Side-chain changes in a nanobody designed against a bacterial thioredoxin-like domain

The target is a bacterial protein containing a thioredoxin-like fold, and the binder is a nanobody.

Target sequence: MSHNDKRVHKVEVFSAGCKFCGNVEDEVKQIIGDNDILITYNLNDKSNAVEYYRTADKYGINSVPSVVVDGKLLSCCSSNGFSKDNLAAVLT

Starting nanobody sequence: EVQLVESGGGLVQAGGSLRLSCVASGITIADDILAWYRQPPGNERDWVATIRGTYILYADSVKGRFTVSRDNAKNTLYLQMNSLEPEDTATYYCWDLNNDIWGQGTLVTVSS

The target site combines a helical face (Ala49, Val50, Tyr53, Arg54, Ala56 and Asp57) with loop residues Ala16, Leu43, Asn44, Lys46 and Ile61 through Pro65. Numbering is sequential along each chain and follows no antibody scheme. All structures and binding effects are computed, and none has been tested experimentally. Each variant is made from, and compared with, the best design so far.

Carrying glutamate in place of Leu57 in CDR2, the binder is predicted to bind less well than the starting design. The leucine nestles among target Leu43, Tyr53 and Ile61 through Val64, whereas the variant cannot be placed reliably. Burying a charge in this largely nonpolar patch is probably costly, and leucine stays.

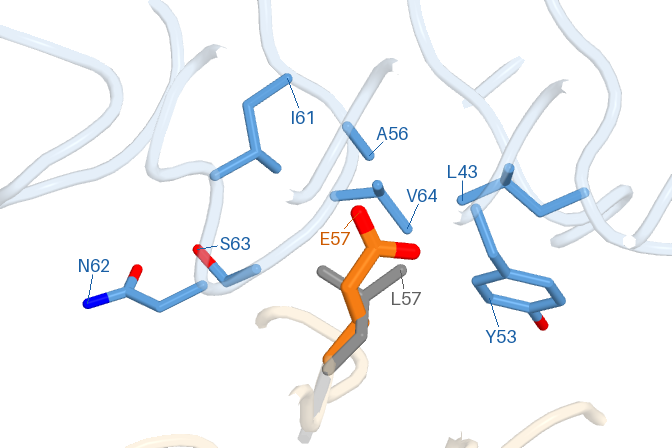
Glutamate (new, orange) in place of Leu57 (old, gray), laid onto the earlier pose near target Leu43, Tyr53, Ile61 and Val64 (blue). The close-ups each come from a single predicted structure, whose polar contacts are dashed; the text goes by what most predictions agree on, which may be fewer bonds.

The variant with tyrosine in place of Arg52 in CDR2 is predicted to bind better. The arginine forms a salt bridge with target Asp57 but also lies against the like-charged Arg54. Tyrosine instead rests on target Val50 and Tyr53, suggesting that aromatic packing and relief of repulsion outweigh the lost ion pair. Tyr52 is carried forward.

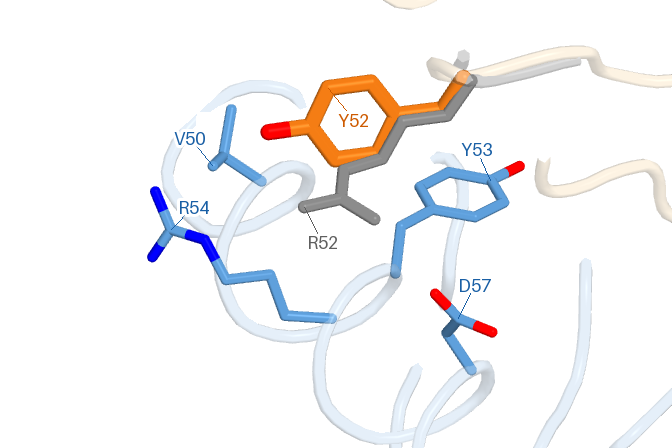
Tyrosine in place of Arg52, with target Val50, Tyr53, Arg54 and Asp57.

With asparagine in place of Leu57, predicted binding falls sharply. No dependable pose replaces the leucine's fit against target Tyr53 and the Ile61 to Val64 loop. Asparagine is neutral and close to leucine in size, so the patch appears to disfavor polar groups even without a charge. Leucine is retained.

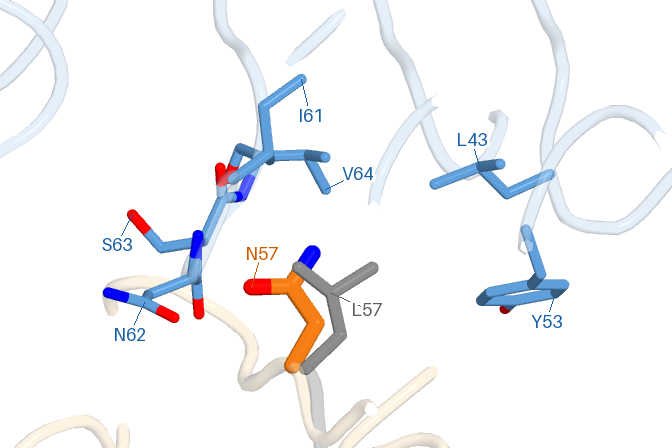
Asparagine in place of Leu57, laid onto the earlier pose near target Leu43, Tyr53, Ile61 and Val64.

Serine in place of Tyr52 seems to diminish predicted affinity. The ring that covers target Val50 and Tyr53 is gone, and the binder's placement becomes uncertain. Serine also avoids the original repulsion, so tyrosine probably contributes through its own packing, and it stays.

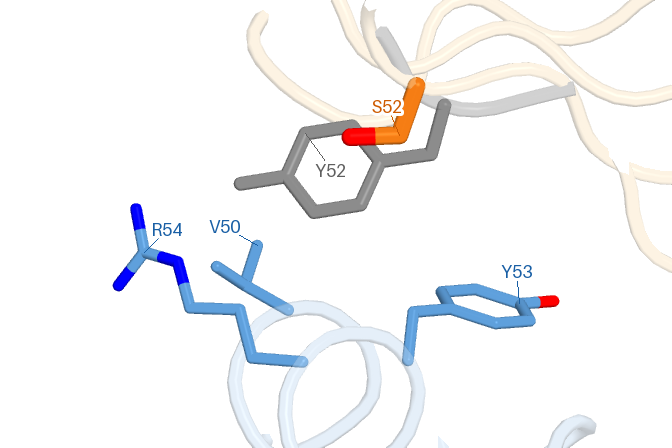
Serine in place of Tyr52, with target Val50, Tyr53 and Arg54.

Isoleucine in place of Tyr55 in CDR2 leaves predicted affinity about as it is. The tyrosine contacts target Tyr53, Ala56, Asp57 and Ile61 and hydrogen-bonds to the Ile61 backbone. Isoleucine lies along target Tyr53, Arg54 and Asp57, while binder Tyr52 and Leu57 lose some packing. Nonpolar bulk apparently can stand in for the ring and its hydrogen bond, but the mutation is not adopted.

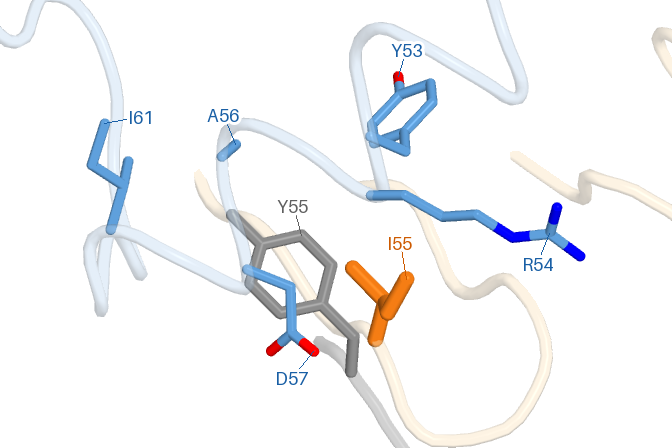
Isoleucine in place of Tyr55, with target Tyr53, Arg54, Ala56, Asp57 and Ile61.

Carrying valine in place of Ala35 in CDR1, the binder is predicted to improve. Alanine makes no consistent target contact, and valine only grazes target Asn44. The backbone of target Asn62 also exchanges a hydrogen bond with binder Tyr58 for one with Lys63. These small shifts do not clearly explain the gain. Val35 joins the best design so far.

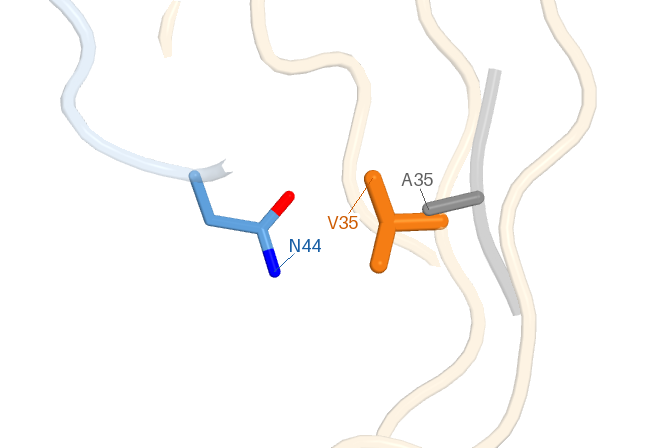
Valine in place of Ala35, with target Asn44.

The variant with glutamate in place of Asn98 in CDR3 is judged equivalent in predicted binding. Both side chains merely brush target Val50, so the added charge probably has little to act on at this edge of the interface. Asparagine remains.

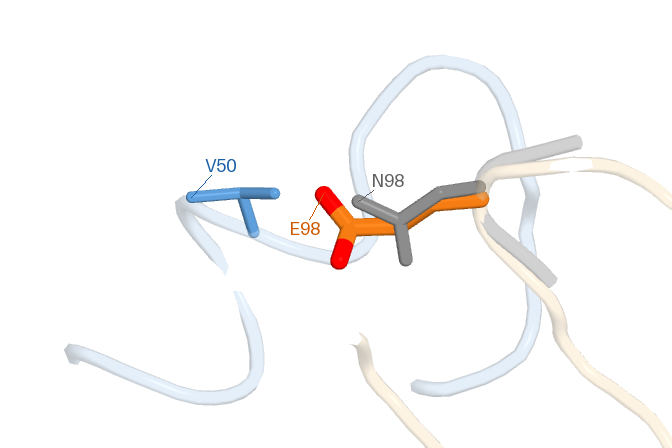
Glutamate in place of Asn98, with target Val50.

With glycine in place of Asp100 in CDR3, predicted binding drops steeply. The aspartate lies against target Lys46 and forms a salt bridge with it, and the variant has no reliable pose. Glycine removes that pairing and may also loosen the loop. Aspartate is kept.

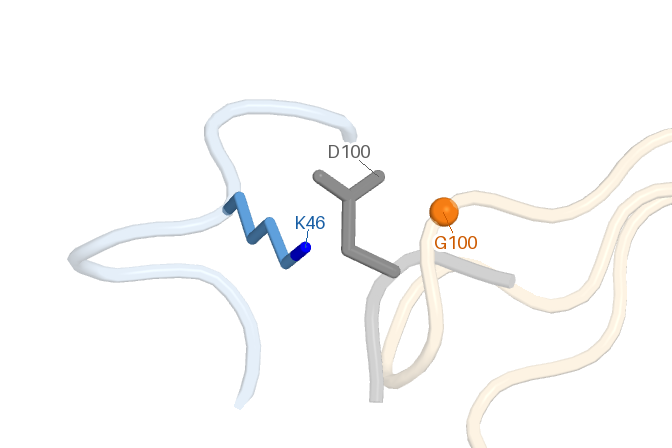
Glycine in place of Asp100, with target Lys46.

Histidine in place of Leu97 in CDR3 seems to diminish predicted affinity greatly. Leucine meets target Asn44, Lys46 and Ala49, while histidine retains only Lys46. Binder Trp95 and Asp100 also lose packing, although CDR2 gains contacts. A polar ring may fit this spot less well than an aliphatic side chain, and leucine stays.

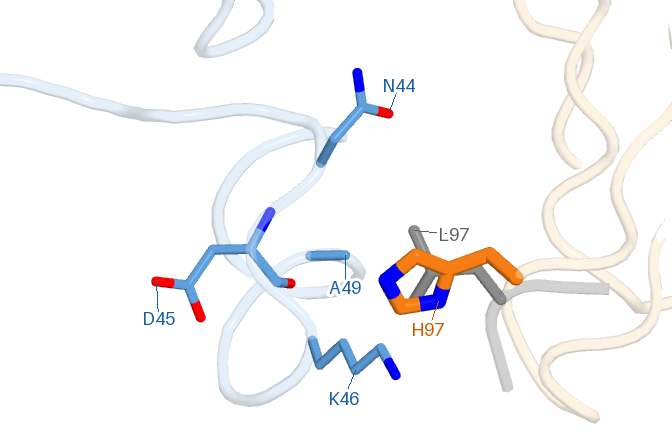
Histidine in place of Leu97, with target Asn44, Asp45, Lys46 and Ala49.

Glutamate in place of Asp100 greatly weakens predicted affinity for the target. The salt bridge to target Lys46 survives, so the right charge is not sufficient. Binder Trp95 and Leu97 both lose touch with target Asn44, hinting that the longer side chain displaces CDR3, though the contacts do not account for so large a loss. The mutation is discarded.

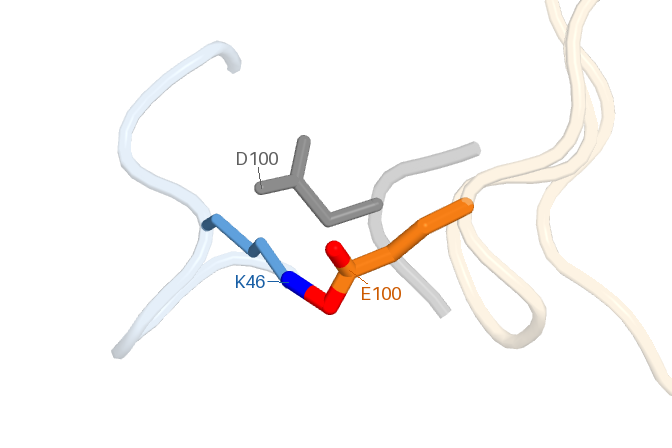
Glutamate in place of Asp100, with target Lys46.

Carrying serine in place of Trp95 in CDR3, the binder is severely impaired in predicted binding. The tryptophan lies against target Asn44 and Lys46, whereas serine makes no lasting contact, and binder Leu97 also parts from target Asn44 and Ala49. The broad indole probably both covers the target and supports the neighboring loop, and it is retained.

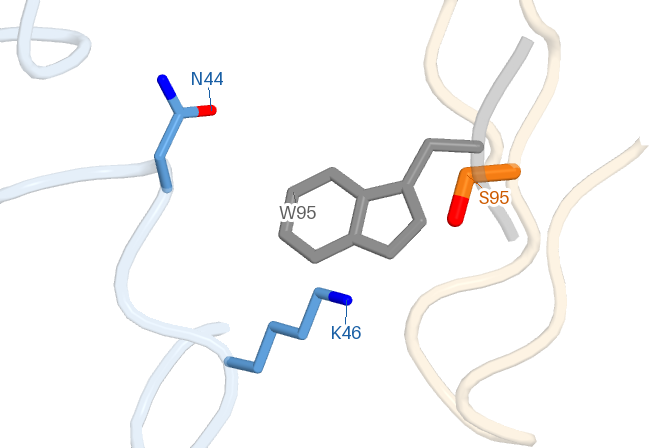
Serine in place of Trp95, with target Asn44 and Lys46.

The variant with isoleucine in place of Tyr58 in CDR2 and proline in place of Leu97 is predicted to bind better. Tyr58 only skims target Ser63 and Val64, whereas Ile58 forms main-chain hydrogen bonds with the backbone of target Asn62 and Val64. Position 97 moves from target Asn44, Lys46 and Ala49 onto Val50. Binder Val35 now meets target Tyr53, and binder Tyr37 trades its hydrogen bond with target Asn44 for one with the Leu43 backbone. Branched isoleucine may favor an extended strand and proline may stiffen CDR3, but their contributions cannot be separated. Both are carried forward.

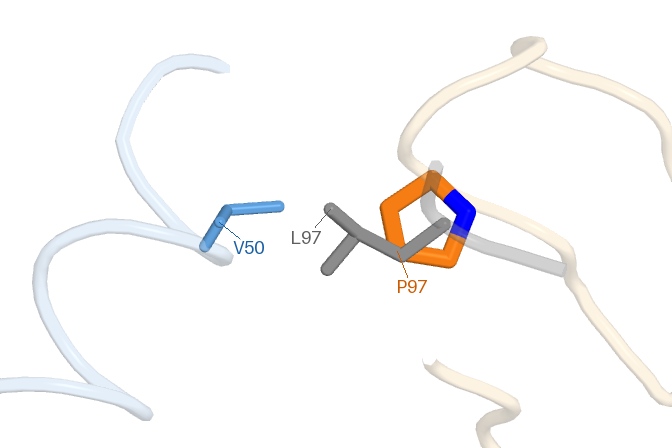
Proline in place of Leu97 near target Val50, with the old binder laid onto the new pose.

With glutamate in place of Asn98 in this updated design, predicted binding stays about level. The asparagine has only a glancing contact with target Val50, while glutamate now forms a salt bridge with target Arg54. Such a pair may gain little over interacting with water, and the mutation is not adopted.

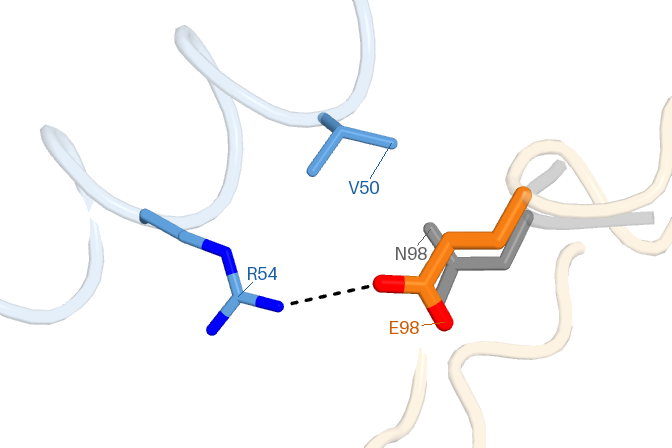
Glutamate in place of Asn98, with target Val50 and Arg54.

Serine in place of Ile33 in CDR1 seems to cut predicted affinity sharply. Isoleucine sits against target Val50 and Tyr53, while serine scarcely reaches Val50. Binder Trp47 also loses target Tyr53, and binder Tyr52 shifts from target Asp57 to Arg54. Nonpolar cover for this helical face appears important, and isoleucine stays.

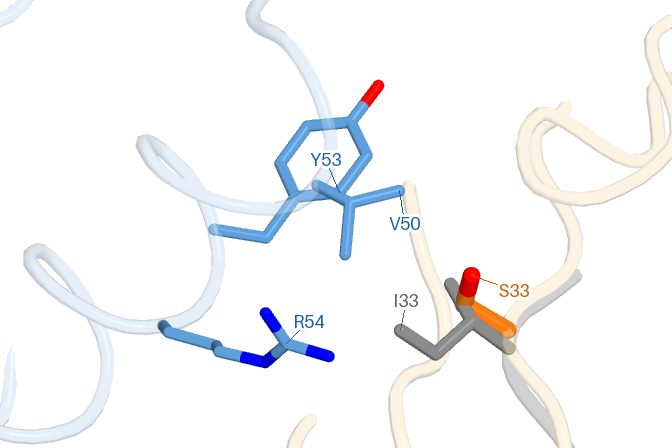
Serine in place of Ile33, with target Val50, Tyr53 and Arg54.

Phenylalanine in place of Tyr52 leaves predicted affinity essentially unchanged. In the current pose, the tyrosine touches and hydrogen-bonds to target Asp57. Phenylalanine lacks the hydroxyl but spreads across target Tyr53, Arg54 and Asp57, which suggests that the ring is the useful part. The best design so far keeps tyrosine.

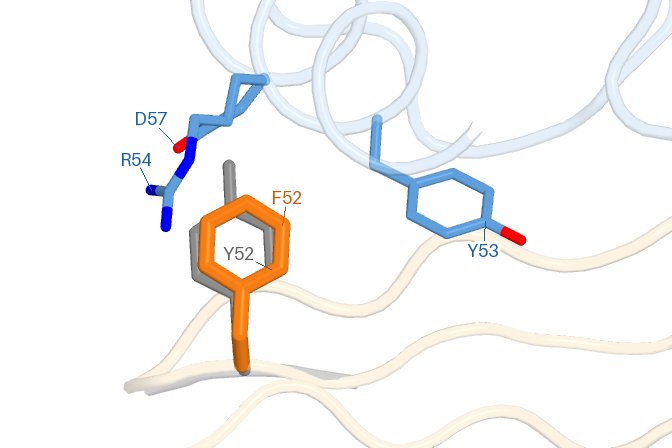
Phenylalanine in place of Tyr52, with target Tyr53, Arg54 and Asp57.

Carrying serine in place of Val35 and arginine in place of Tyr55, the binder is predicted to bind far less well. Ser35 replaces nonpolar contact with target Tyr53 by a hydrogen bond. Arg55 gives up the tyrosine's contact with target Ala56, but forms a salt bridge with Asp57 and hydrogen bonds along Gly60 to Asn62. Binder Ile33 also loses target Val50. The new polar bonds may not repay the lost packing, although neither mutation can be blamed individually. Neither is kept.

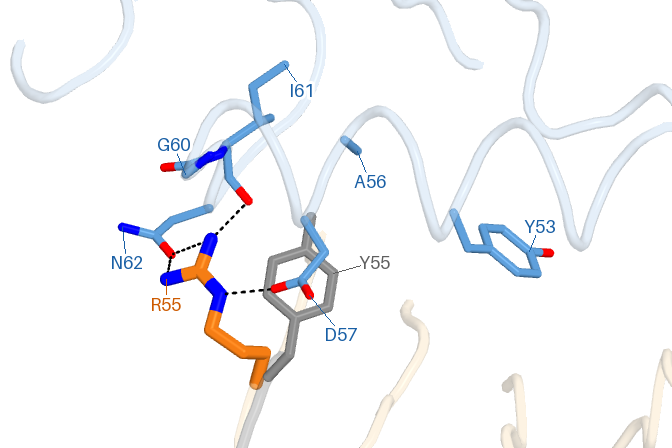
Arginine in place of Tyr55, with target Ala56, Asp57, Gly60, Ile61 and Asn62.

The variant with tyrosine in place of Trp95 is judged far worse in predicted binding. The tryptophan now rests against target Lys46 and Ala49, and the variant yields no trustworthy pose. Together with the serine result, this suggests a need for the indole's size and shape that a smaller aromatic ring does not meet. Tryptophan remains.

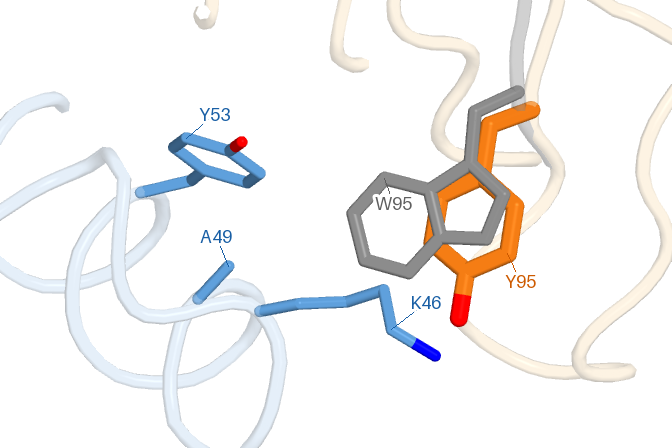
Tyrosine in place of Trp95, with target Lys46, Ala49 and Tyr53.

With histidine in place of Tyr55, predicted binding goes down. Histidine still hydrogen-bonds to target Asp57 and the Ile61 backbone, but loses the tyrosine's contact with Ala56, and binder Tyr52 switches its hydrogen bond from target Asp57 to Arg54. Since isoleucine is tolerated here in an earlier design, nonpolar surface may matter more than hydrogen bonding. Tyrosine stays.

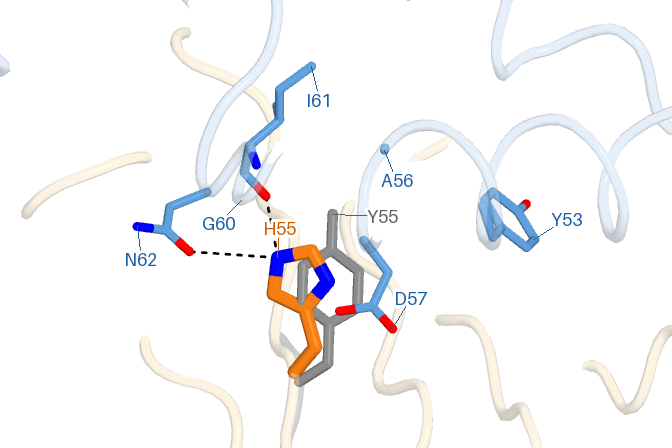
Histidine in place of Tyr55, with target Tyr53, Ala56, Asp57 and Ile61.

The best design overall carries valine in place of Ala35, tyrosine in place of Arg52, isoleucine in place of Tyr58 and proline in place of Leu97. It is predicted to bind far better than the starting design, with moderate confidence in the modeled interface.

Final nanobody sequence: EVQLVESGGGLVQAGGSLRLSCVASGITIADDILVWYRQPPGNERDWVATIYGTYILIADSVKGRFTVSRDNAKNTLYLQMNSLEPEDTATYYCWDPNNDIWGQGTLVTVSS

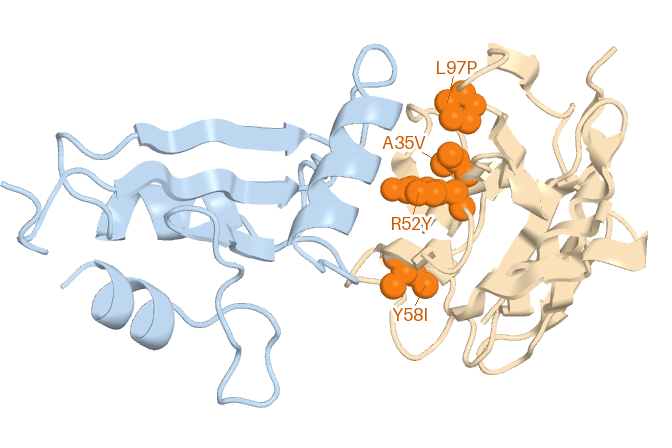
The final complex, with the target pale blue, the binder pale orange and side chains that differ from the start as orange spheres.

The predictions favor nonpolar cover for the target's helical face around Val50 and Tyr53, supplied by binder Ile33 and Val35, with an aromatic ring at binder position 52 and tyrosine or isoleucine at 55. Along the target's Ile61 to Val64 loop, they favor leucine at binder position 57, accompanied in the final model by backbone pairing from Ile58 and Asp60. Near target Lys46 they favor tryptophan at binder position 95 and aspartate at 100, although the latter's salt bridge is seen only in earlier poses. Proline at binder position 97 is supported only together with Ile58, and position 98 accepts asparagine or glutamate.

The predictions disfavor small or polar replacements for the binder's packing residues, a positive charge at position 52 beside target Arg54, and either removing or lengthening the side chain at 100. On this target, an added salt bridge or hydrogen bond does not by itself raise predicted affinity, so preserving the nonpolar fit comes first.